# An antibody interface with a Nitrospirota STAS domain

A largely helical protein surface that mixes exposed methionine, leucine and valine with charged side chains poses a double problem. A binder has to cover the nonpolar groups without stripping water from nearby charges and leaving them unpaired. Here that surface belonged to a STAS domain-containing protein from Nitrospirota, and the binder was an antibody Fv. All structures and effects on binding described below were inferred by computation, and none was measured.

Target sequence: MNNFSILSKTINGIVIFLPKGYVNDLGAENLEHACEEFLSKEMKKVVINFSEIQYINSIGASIFTGIVQKIAEHNGMLCFTNMKKVHSDVFEMLGITRHVKVFKEEKDAVNFLKESN

Starting design: VH: QVQLVQSGAEVKKPGSSVKVSCKASGYTFSSYVIHWVRQAPGQGLEWMGIILPSIDFAYYNQRFKGRVTITADESTSTAYMELSSLRSEDTAVYYCARTSVKDPELQYWGQGTLVTVSS VL: DIVMTQTPLSLSVTPGQPASISCRSSQSLQVLKGNTYLHWYLQKPGQSPQLLIYKASNRASGVPDRFSGSGSGTDFTLKISRVEAEDVGVYYCMQDIIYPITFGQGTKLEIK

Predicted complex (target, then binder):
């Protein structure tokens, strides 16, 4: 049974994803596809809120490299928020967080992106 | 002092599996990352994958495509690398190495384990 | 995967003379306004690799002053100001900015 879902919302040209549950190969691919849909509509300011993520497997983590790349290709901005230590450790050891701005809370990422181009 | 001691040399037949161990001492095993790197005779270094023992999270070079499994046993401070469906081109010295979570420059290395795959 | 290209692949040096090894990457190894994720290793005959230089230009603990690293972006250089007999071995550059980690093909340094 797939226990993964994504809520999304938009605020002033910023798209905010709230993935929930287990980020495995299918879950991460769905998130990547969702990002591509908004990028095609010129929404280039993206927040991924980790507060509802329970688990990320290695395939799920590797797909985030693709998401970072795609947002960079569109000259967009990517922020992560609400990361638990276990998830931030995974992304740090894989070098993913070197390419994104990380904030403790979603509101801080939104404020940062509002003040950017 | 940080020390990584690997299991001894092995001779294997094609199609079989090998499991190399890497026993760590001198630090808090679960808090650091273990990498596996191999070197075929006369060749360069090839990165295979990593594990962070505290969360049992392993990540693999896709080149090995499901043939490699990296595990850790916190109770014995030992990491393992298992390579399945062995071929002659898998003949190499296999190294473990330790880094921190944040900075993966490979500072501490095991002595290496020669695995020979021959019929 | 980021391709790491070293030149030369082999180097024969008279003791006391300088040596220089080039490493070129297929993509930038620099994050925006941040660190450079290029490292140099020496593998002496019969030994495990040992870290020489991390983040392009920082000497690892215990590495002599005669070793220095420089470069940015995609072009990097390891220099040995005065080669000594103990410097014999194979030198590798390595990137860890994007996984999988990849190494250059190695430069073998020998004494004439």
């Amino acid at each position: 049974m797939n226990n993964f879902s994504i809520l999304s919302k938009t605020i002033n040209g910023i798209v905010i994803f709230l993935p929930k549950g287990y980020v495995n190969d299918l879950g991460a691919e769905n998130l990547e596809h969702a990002c591509e849909e908004f990028l095609s509509k010129e929404m280039k300011k993206v927040v991924i809120n980790f507060s509802e993520i329970q688990y990320i497997n290695s395939i799920g983590a590797s797909i985030f490299t693709g998401i970072v790349q795609k947002i960079a290709e569109h000259n967009g901005m990517l922020c992560f928020t609400n990361m638990k230590k276990v998830h931030s450790d995974v992304f740090e050891m894989l070098g993913i967080t070197r390419h994104v701005k990380v904030f403790k809370e979603e509101k801080d990422a939104v404020n940062f992106l509002k003040e950017s181009n | 002092q940080v020390q990584l001691v690997q299991s001894g040399a092995e001779v294997k037949k094609p199609g079989s599996s090998v499991k190399v161990s890497c026993k760590a001492s001198g630090y808090t095993f679960s808090s650091y990352v273990i990498h596996w790197v191999r070197q075929a005779p006369g060749q360069g270094l090839e990165w295979m994958g990593i594990i962070l023992p505290s969360i049992d999270f392993a990540y693999y070079n896709q080149r090995f495509k499901g043939r490699v499994t990296i595990t850790a046993d916190e109770s014995t401070s030992t990491a393992y690398m298992e390579l399945s469906s062995l071929r002659s081109e898998d003949t190499a010295v296999y190294y473990c190495a330790r880094t921190s979570v944040k900075d993966p420059e490979l500072q501490y290395w095991g002595q290496g384990t020669l695995v020979t795959v021959s019929s | 995967d980021i391709v790491m290209t070293q030149t030369p692949l082999s180097l024969s040096v008279t003791p006391g003379q300088p040596a220089s090894i080039s490493c070129r990457s297929s993509q930038s190894l620099q994050v925006l306004k941040g660190n450079t994720y290029l490292h140099w290793y020496l593998q002496k005959p019969g030994q495990s690799p040992q870290l020489l230089i991390y983040k392009a230009s920082n000497r690892a603990s215990g590495v002599p002053d005669r070793f220095s690293g420089s470069g940015s972006g995609t072009d990097f250089t390891l220099k040995i100001s005065r080669v000594e007999a103990e410097d014999v071995g194979v030198y590798y550059c390595m990137q860890d900015i994007i996984y999988p980690i990849t190494f250059g093909q190695g430069t073998k340094l020998e004494i004439k």

Residues are numbered sequentially along each chain, not by an antibody scheme. Each round was compared with the reference, the best design up to that point.

## The heavy-chain CDR-H2 and CDR-H3 loops

Round 1 changed heavy-chain Ala58 to Leu and Tyr59 to Leu, and the modelled interface deteriorated. In CDR-H2, Tyr59 had rested against target Ser58, Ser62 and Leu94, while Ala58 only grazed target Ser58. The variant gave no reliable pose. Losing the broad ring or adding bulk beside it could each have been responsible, and the starting design remained the reference.

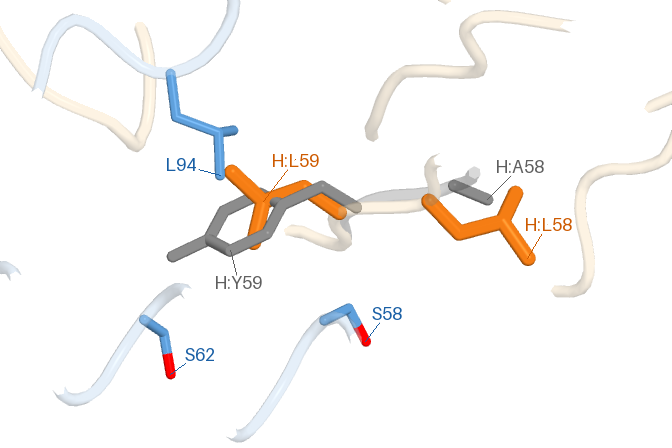
Heavy-chain Ala58 to Leu and Tyr59 to Leu are laid onto the earlier pose, with old side chains gray, new ones orange, and target Ser58, Ser62 and Leu94 blue. Throughout, dashed lines are the polar contacts of just the one model drawn; only those that persist from model to model count as bonds in the text.

In round 2, heavy-chain Val101 to Ile was expected to enhance affinity. The CDR-H3 valine had touched target Met93. Isoleucine kept that contact and also reached target Asp89 and Glu92. Its extra carbon probably covered more of the helix while preserving the branched shape, and the substitution was carried forward.

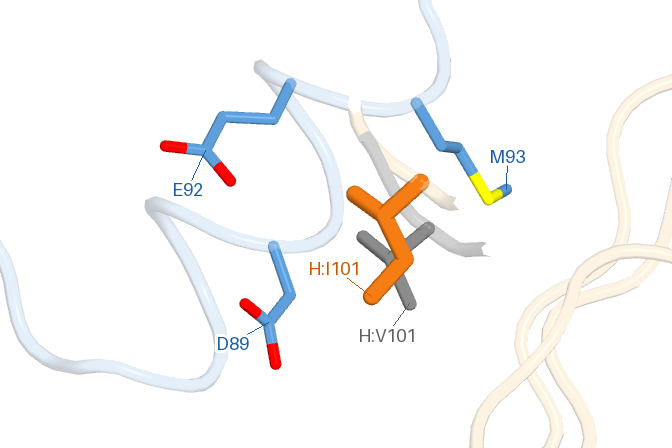
Heavy-chain Val101 to Ile is shown with target Asp89, Glu92 and Met93.

## CDR-L1 beside target Arg98 and His99

Light-chain Val31 to His, in round 3, made the modelled interface worse and was dropped. Valine had only brushed target Arg98 and His99, and the histidine variant could not be placed with confidence. A larger, rigid ring may have been hard to accommodate, though such faint contacts offered little explanation.

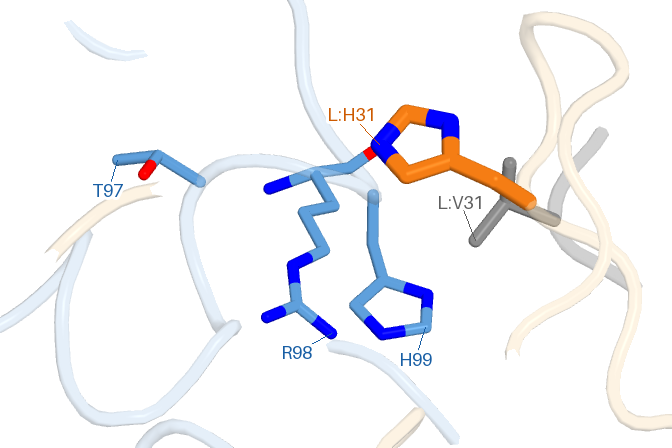
Light-chain Val31 to His is laid onto the earlier pose near target Thr97, Arg98 and His99.

## The heavy chain around target Met93

Round 4 changed heavy-chain Phe57 to Thr, and predicted affinity fell sharply. This CDR-H2 ring had spanned target Asn57, Ser58, Val90 and Met93, bridging separate stretches of the target sequence. No dependable pose emerged with threonine, which was probably too short and polar to cover the same surface. Phe57 stayed.

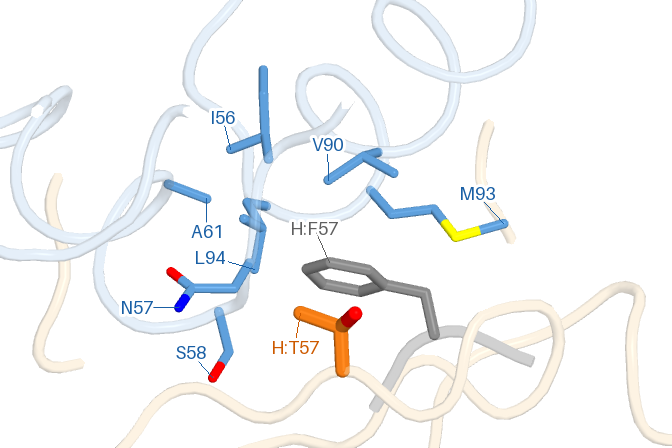
Heavy-chain Phe57 to Thr is shown among target residues including Asn57, Ser58, Val90 and Met93.

Round 5 paired heavy-chain Val33 to Met with Phe57 to Trp, and the modelled interface deteriorated severely. Val33, in CDR-H1, had shared target Met93 with Phe57. Both replacements were hydrophobic but larger, which suggested crowding. With no trustworthy pose and neither substitution tested alone, the cause remained open, and both were set aside.

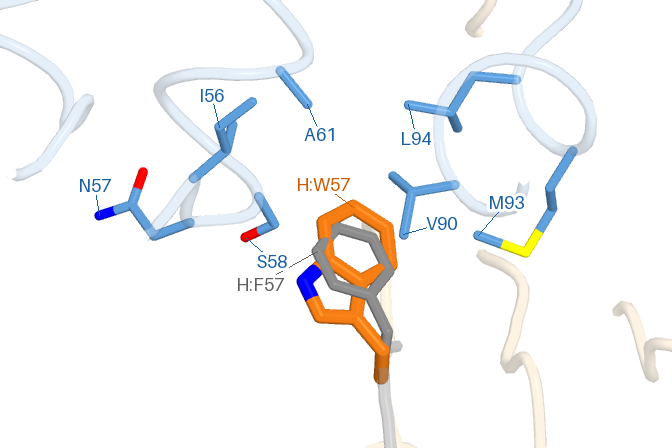
Heavy-chain Phe57 to Trp appears with target residues including Asn57, Val90, Met93 and Leu94.

## The light-chain ring against target Arg98

In round 6, light-chain Leu32 to Phe and Tyr37 to Phe left predicted affinity essentially unchanged. Neither residue at CDR-L1 position 32 held a steady target contact. Phe37 lay against target Arg98 as tyrosine had, and light-chain Val31 settled against that arginine too. The ring at position 37 thus seemed sufficient for this contact without its hydroxyl. The reference was kept.

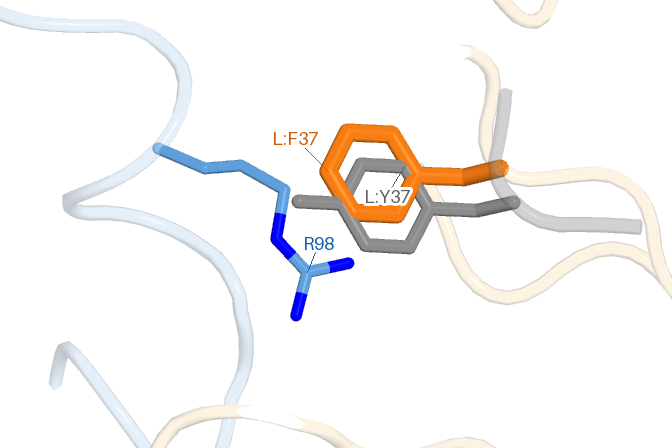
Light-chain Tyr37 to Phe is shown beside target Arg98.

## Heavy-chain contacts along the target's helices

Round 7 combined heavy-chain Leu52 to Ile with Pro104 to Asp, a pair expected to reduce affinity greatly. Leu52 in CDR-H2 had contacted target Met93, and Pro104 in CDR-H3 had leaned on target Arg98. Aspartate might in principle pair with arginine, but no credible pose supported that. Altered branching at position 52 or the loss of proline's rigidity could have disturbed the fit, and neither substitution was retained.

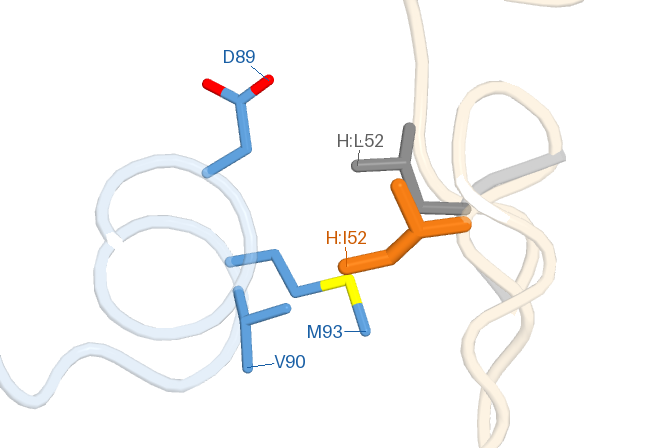
Heavy-chain Leu52 to Ile is laid onto the earlier pose with target Asp89, Val90 and Met93.

With heavy-chain Ile50 to Tyr in round 8, the modelled interface became far worse. Ile50 was another CDR-H2 side chain pressed against target Met93. The variant's placement was uncertain, but a long aromatic group with a polar tip plausibly did not fit this nonpolar space. Isoleucine stayed.

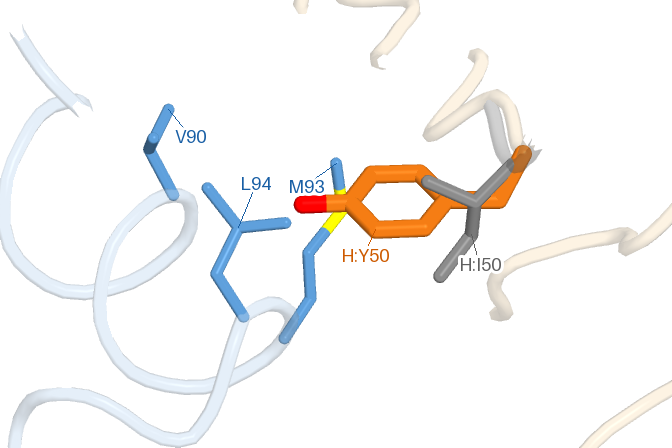
Heavy-chain Ile50 to Tyr is overlaid on the earlier pose beside target Val90, Met93 and Leu94.

Round 9 introduced heavy-chain Leu52 to Thr and Lys102 to Arg, with a large loss of predicted affinity. In the reference, Leu52 touched target Met93 and Lys102, in CDR-H3, lay against target Glu92. The variant had no convincing pose and was discarded. Arginine preserved the charge, whereas threonine gave up nonpolar surface. Leucine's shape may therefore have mattered both here and in round 7, although neither round isolated it.

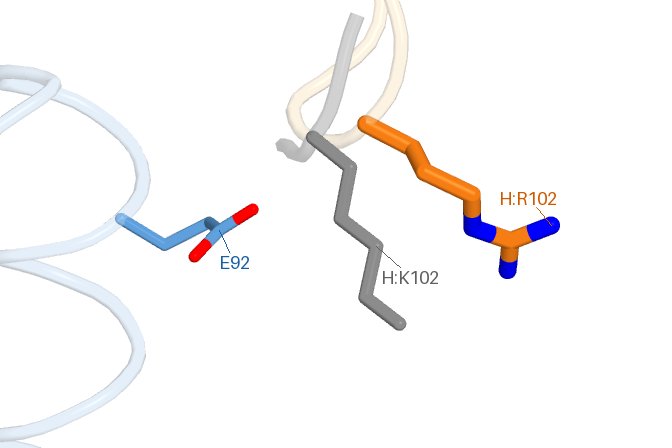
Heavy-chain Lys102 to Arg is shown next to target Glu92.

Heavy-chain Ala58 to Phe, in round 10, was expected to reduce affinity and was not adopted. Alanine had made only glancing contact with target Ser58, and the new contacts could not be established. Together with round 1, this suggested that large side chains suited this CDR-H2 position poorly, perhaps because they disturbed the loop.

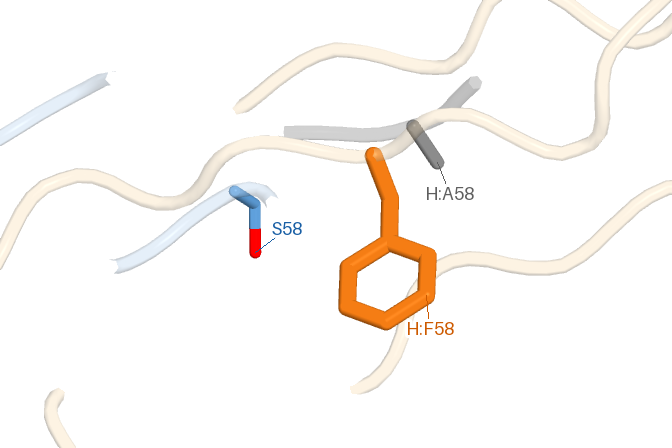
Heavy-chain Ala58 to Phe is shown near target Ser58.

Round 11 changed heavy-chain Ile55 to Tyr, and the modelled interface improved. Isoleucine had contacted target Val86 from CDR-H2. Tyrosine kept that contact, extended to target Asp89 and formed a hydrogen bond with it. A nonpolar ring ending in a hydroxyl apparently suited this boundary between hydrophobic and acidic surface. Tyr55 joined Ile101 in the reference.

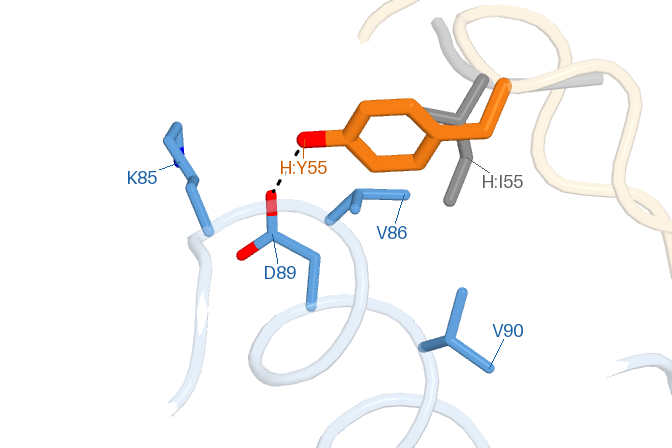
Heavy-chain Ile55 to Tyr appears with target Lys85, Val86, Asp89 and Val90.

In round 12, heavy-chain Val33 to Ala lowered predicted affinity. Alanine still touched target Met93, as valine had, and heavy-chain Leu52 gained contact with target Asp89. However, heavy-chain Ile101 lost its contacts with target Glu92 and Met93. Valine may therefore have helped to position CDR-H3 as well as meeting the target itself, and it was retained.

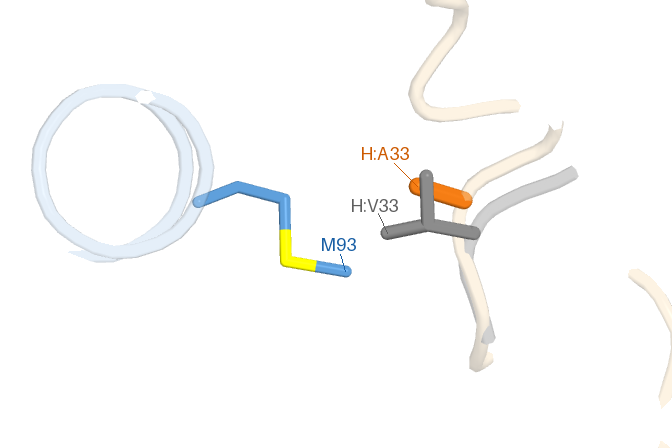
Heavy-chain Val33 to Ala is shown against target Met93.

## The light-chain CDR-L3 and CDR-L1 loops

Round 13 changed light-chain Ile97 to Ala and Tyr99 to Met, together expected to enhance affinity. In CDR-L3, Ala97 gave up isoleucine's packing against target His99 but kept the backbone hydrogen bond to it. Met99 maintained contact with target Leu94 while losing tyrosine's hydrogen bond to the backbone of target Met93. Heavy-chain Lys102 also lost contact with target Glu92.

The gains appeared in CDR-L1. Light-chain Val31 and Leu32 both met target His99, and Leu32 formed a backbone-to-backbone hydrogen bond with target Arg98. Slimmer CDR-L3 side chains may have let the neighbouring loop approach more closely. Neither substitution could be credited alone, and both entered the reference.

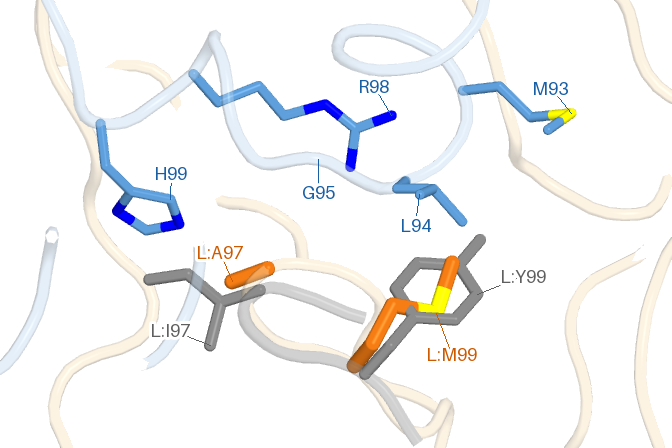
Light-chain Ile97 to Ala and Tyr99 to Met are shown with target Met93, Leu94, Gly95, Arg98 and His99.

In round 14, light-chain Val31 to Asp and Ala97 to Ile made no appreciable difference to predicted affinity. Asp31 kept valine's contact with target Arg98 but lost target His99, and no salt bridge appeared. Ile97 lay against both target residues, with its backbone hydrogen bond moving from His99 to Arg98. Light-chain Ile98 also reached target Thr65, and light-chain Met99 gained a backbone-to-backbone hydrogen bond with target Leu94. The cost of partly dehydrating aspartate may have offset these gains, but the contacts did not settle that. The reference stood.

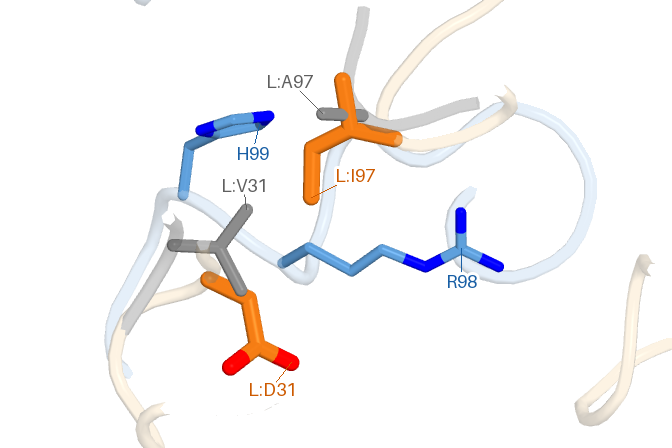
Light-chain Val31 to Asp and Ala97 to Ile are shown with target Arg98 and His99.

## The interface as a whole

The best design was that of round 13, carrying heavy-chain Ile55 to Tyr and Val101 to Ile with light-chain Ile97 to Ala and Tyr99 to Met. Its modelled interface was far better than that of the starting design and was predicted with confidence.

Final design: VH: QVQLVQSGAEVKKPGSSVKVSCKASGYTFSSYVIHWVRQAPGQGLEWMGIILPSYDFAYYNQRFKGRVTITADESTSTAYMELSSLRSEDTAVYYCARTSIKDPELQYWGQGTLVTVSS VL: DIVMTQTPLSLSVTPGQPASISCRSSQSLQVLKGNTYLHWYLQKPGQSPQLLIYKASNRASGVPDRFSGSGSGTDFTLKISRVEAEDVGVYYCMQDAIMPITFGQGTKLEIK

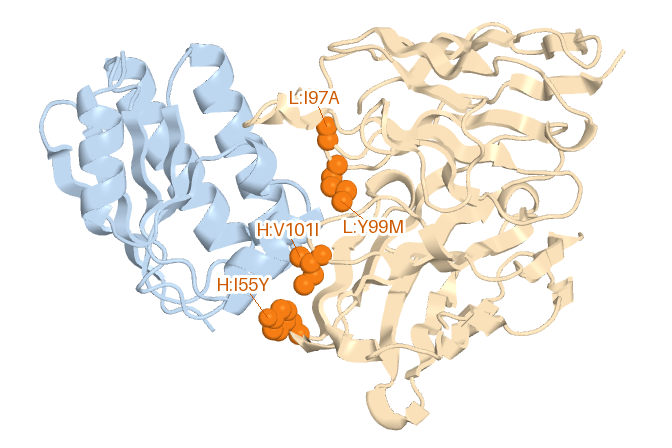
The whole final complex is shown with the target pale blue, the binder pale orange, and side chains that differ from the start as orange spheres.

The predictions favored a closely fitted hydrophobic enclosure for target Met93, built from heavy-chain Val33, Ile50, Leu52, Phe57 and Ile101. Phenylalanine was strongly preferred to threonine at position 57, as was isoleucine to tyrosine at position 50. Toward target Asp89, extra reach was rewarded, through isoleucine at heavy-chain position 101 and a hydrogen-bonding tyrosine at position 55. Heavy-chain Tyr59 and light-chain Met99 covered target Leu94.

Around target Arg98 and His99, the favored arrangement used backbone hydrogen bonds from light-chain Leu32, Asp96 and Ala97, with packing from heavy-chain Pro104, light-chain Val31 and an aromatic ring at light-chain position 37. This side tolerated more variation, though added contacts did not always raise predicted affinity.

The predictions argued against shrinking heavy-chain Val33 or Phe57, putting bulky rings at heavy-chain positions 50 or 58, and placing histidine at light-chain position 31. Replacing heavy-chain Leu52, Tyr59 or Pro104, or enlarging Val33 and Phe57, also looked risky, although that evidence came only from paired substitutions.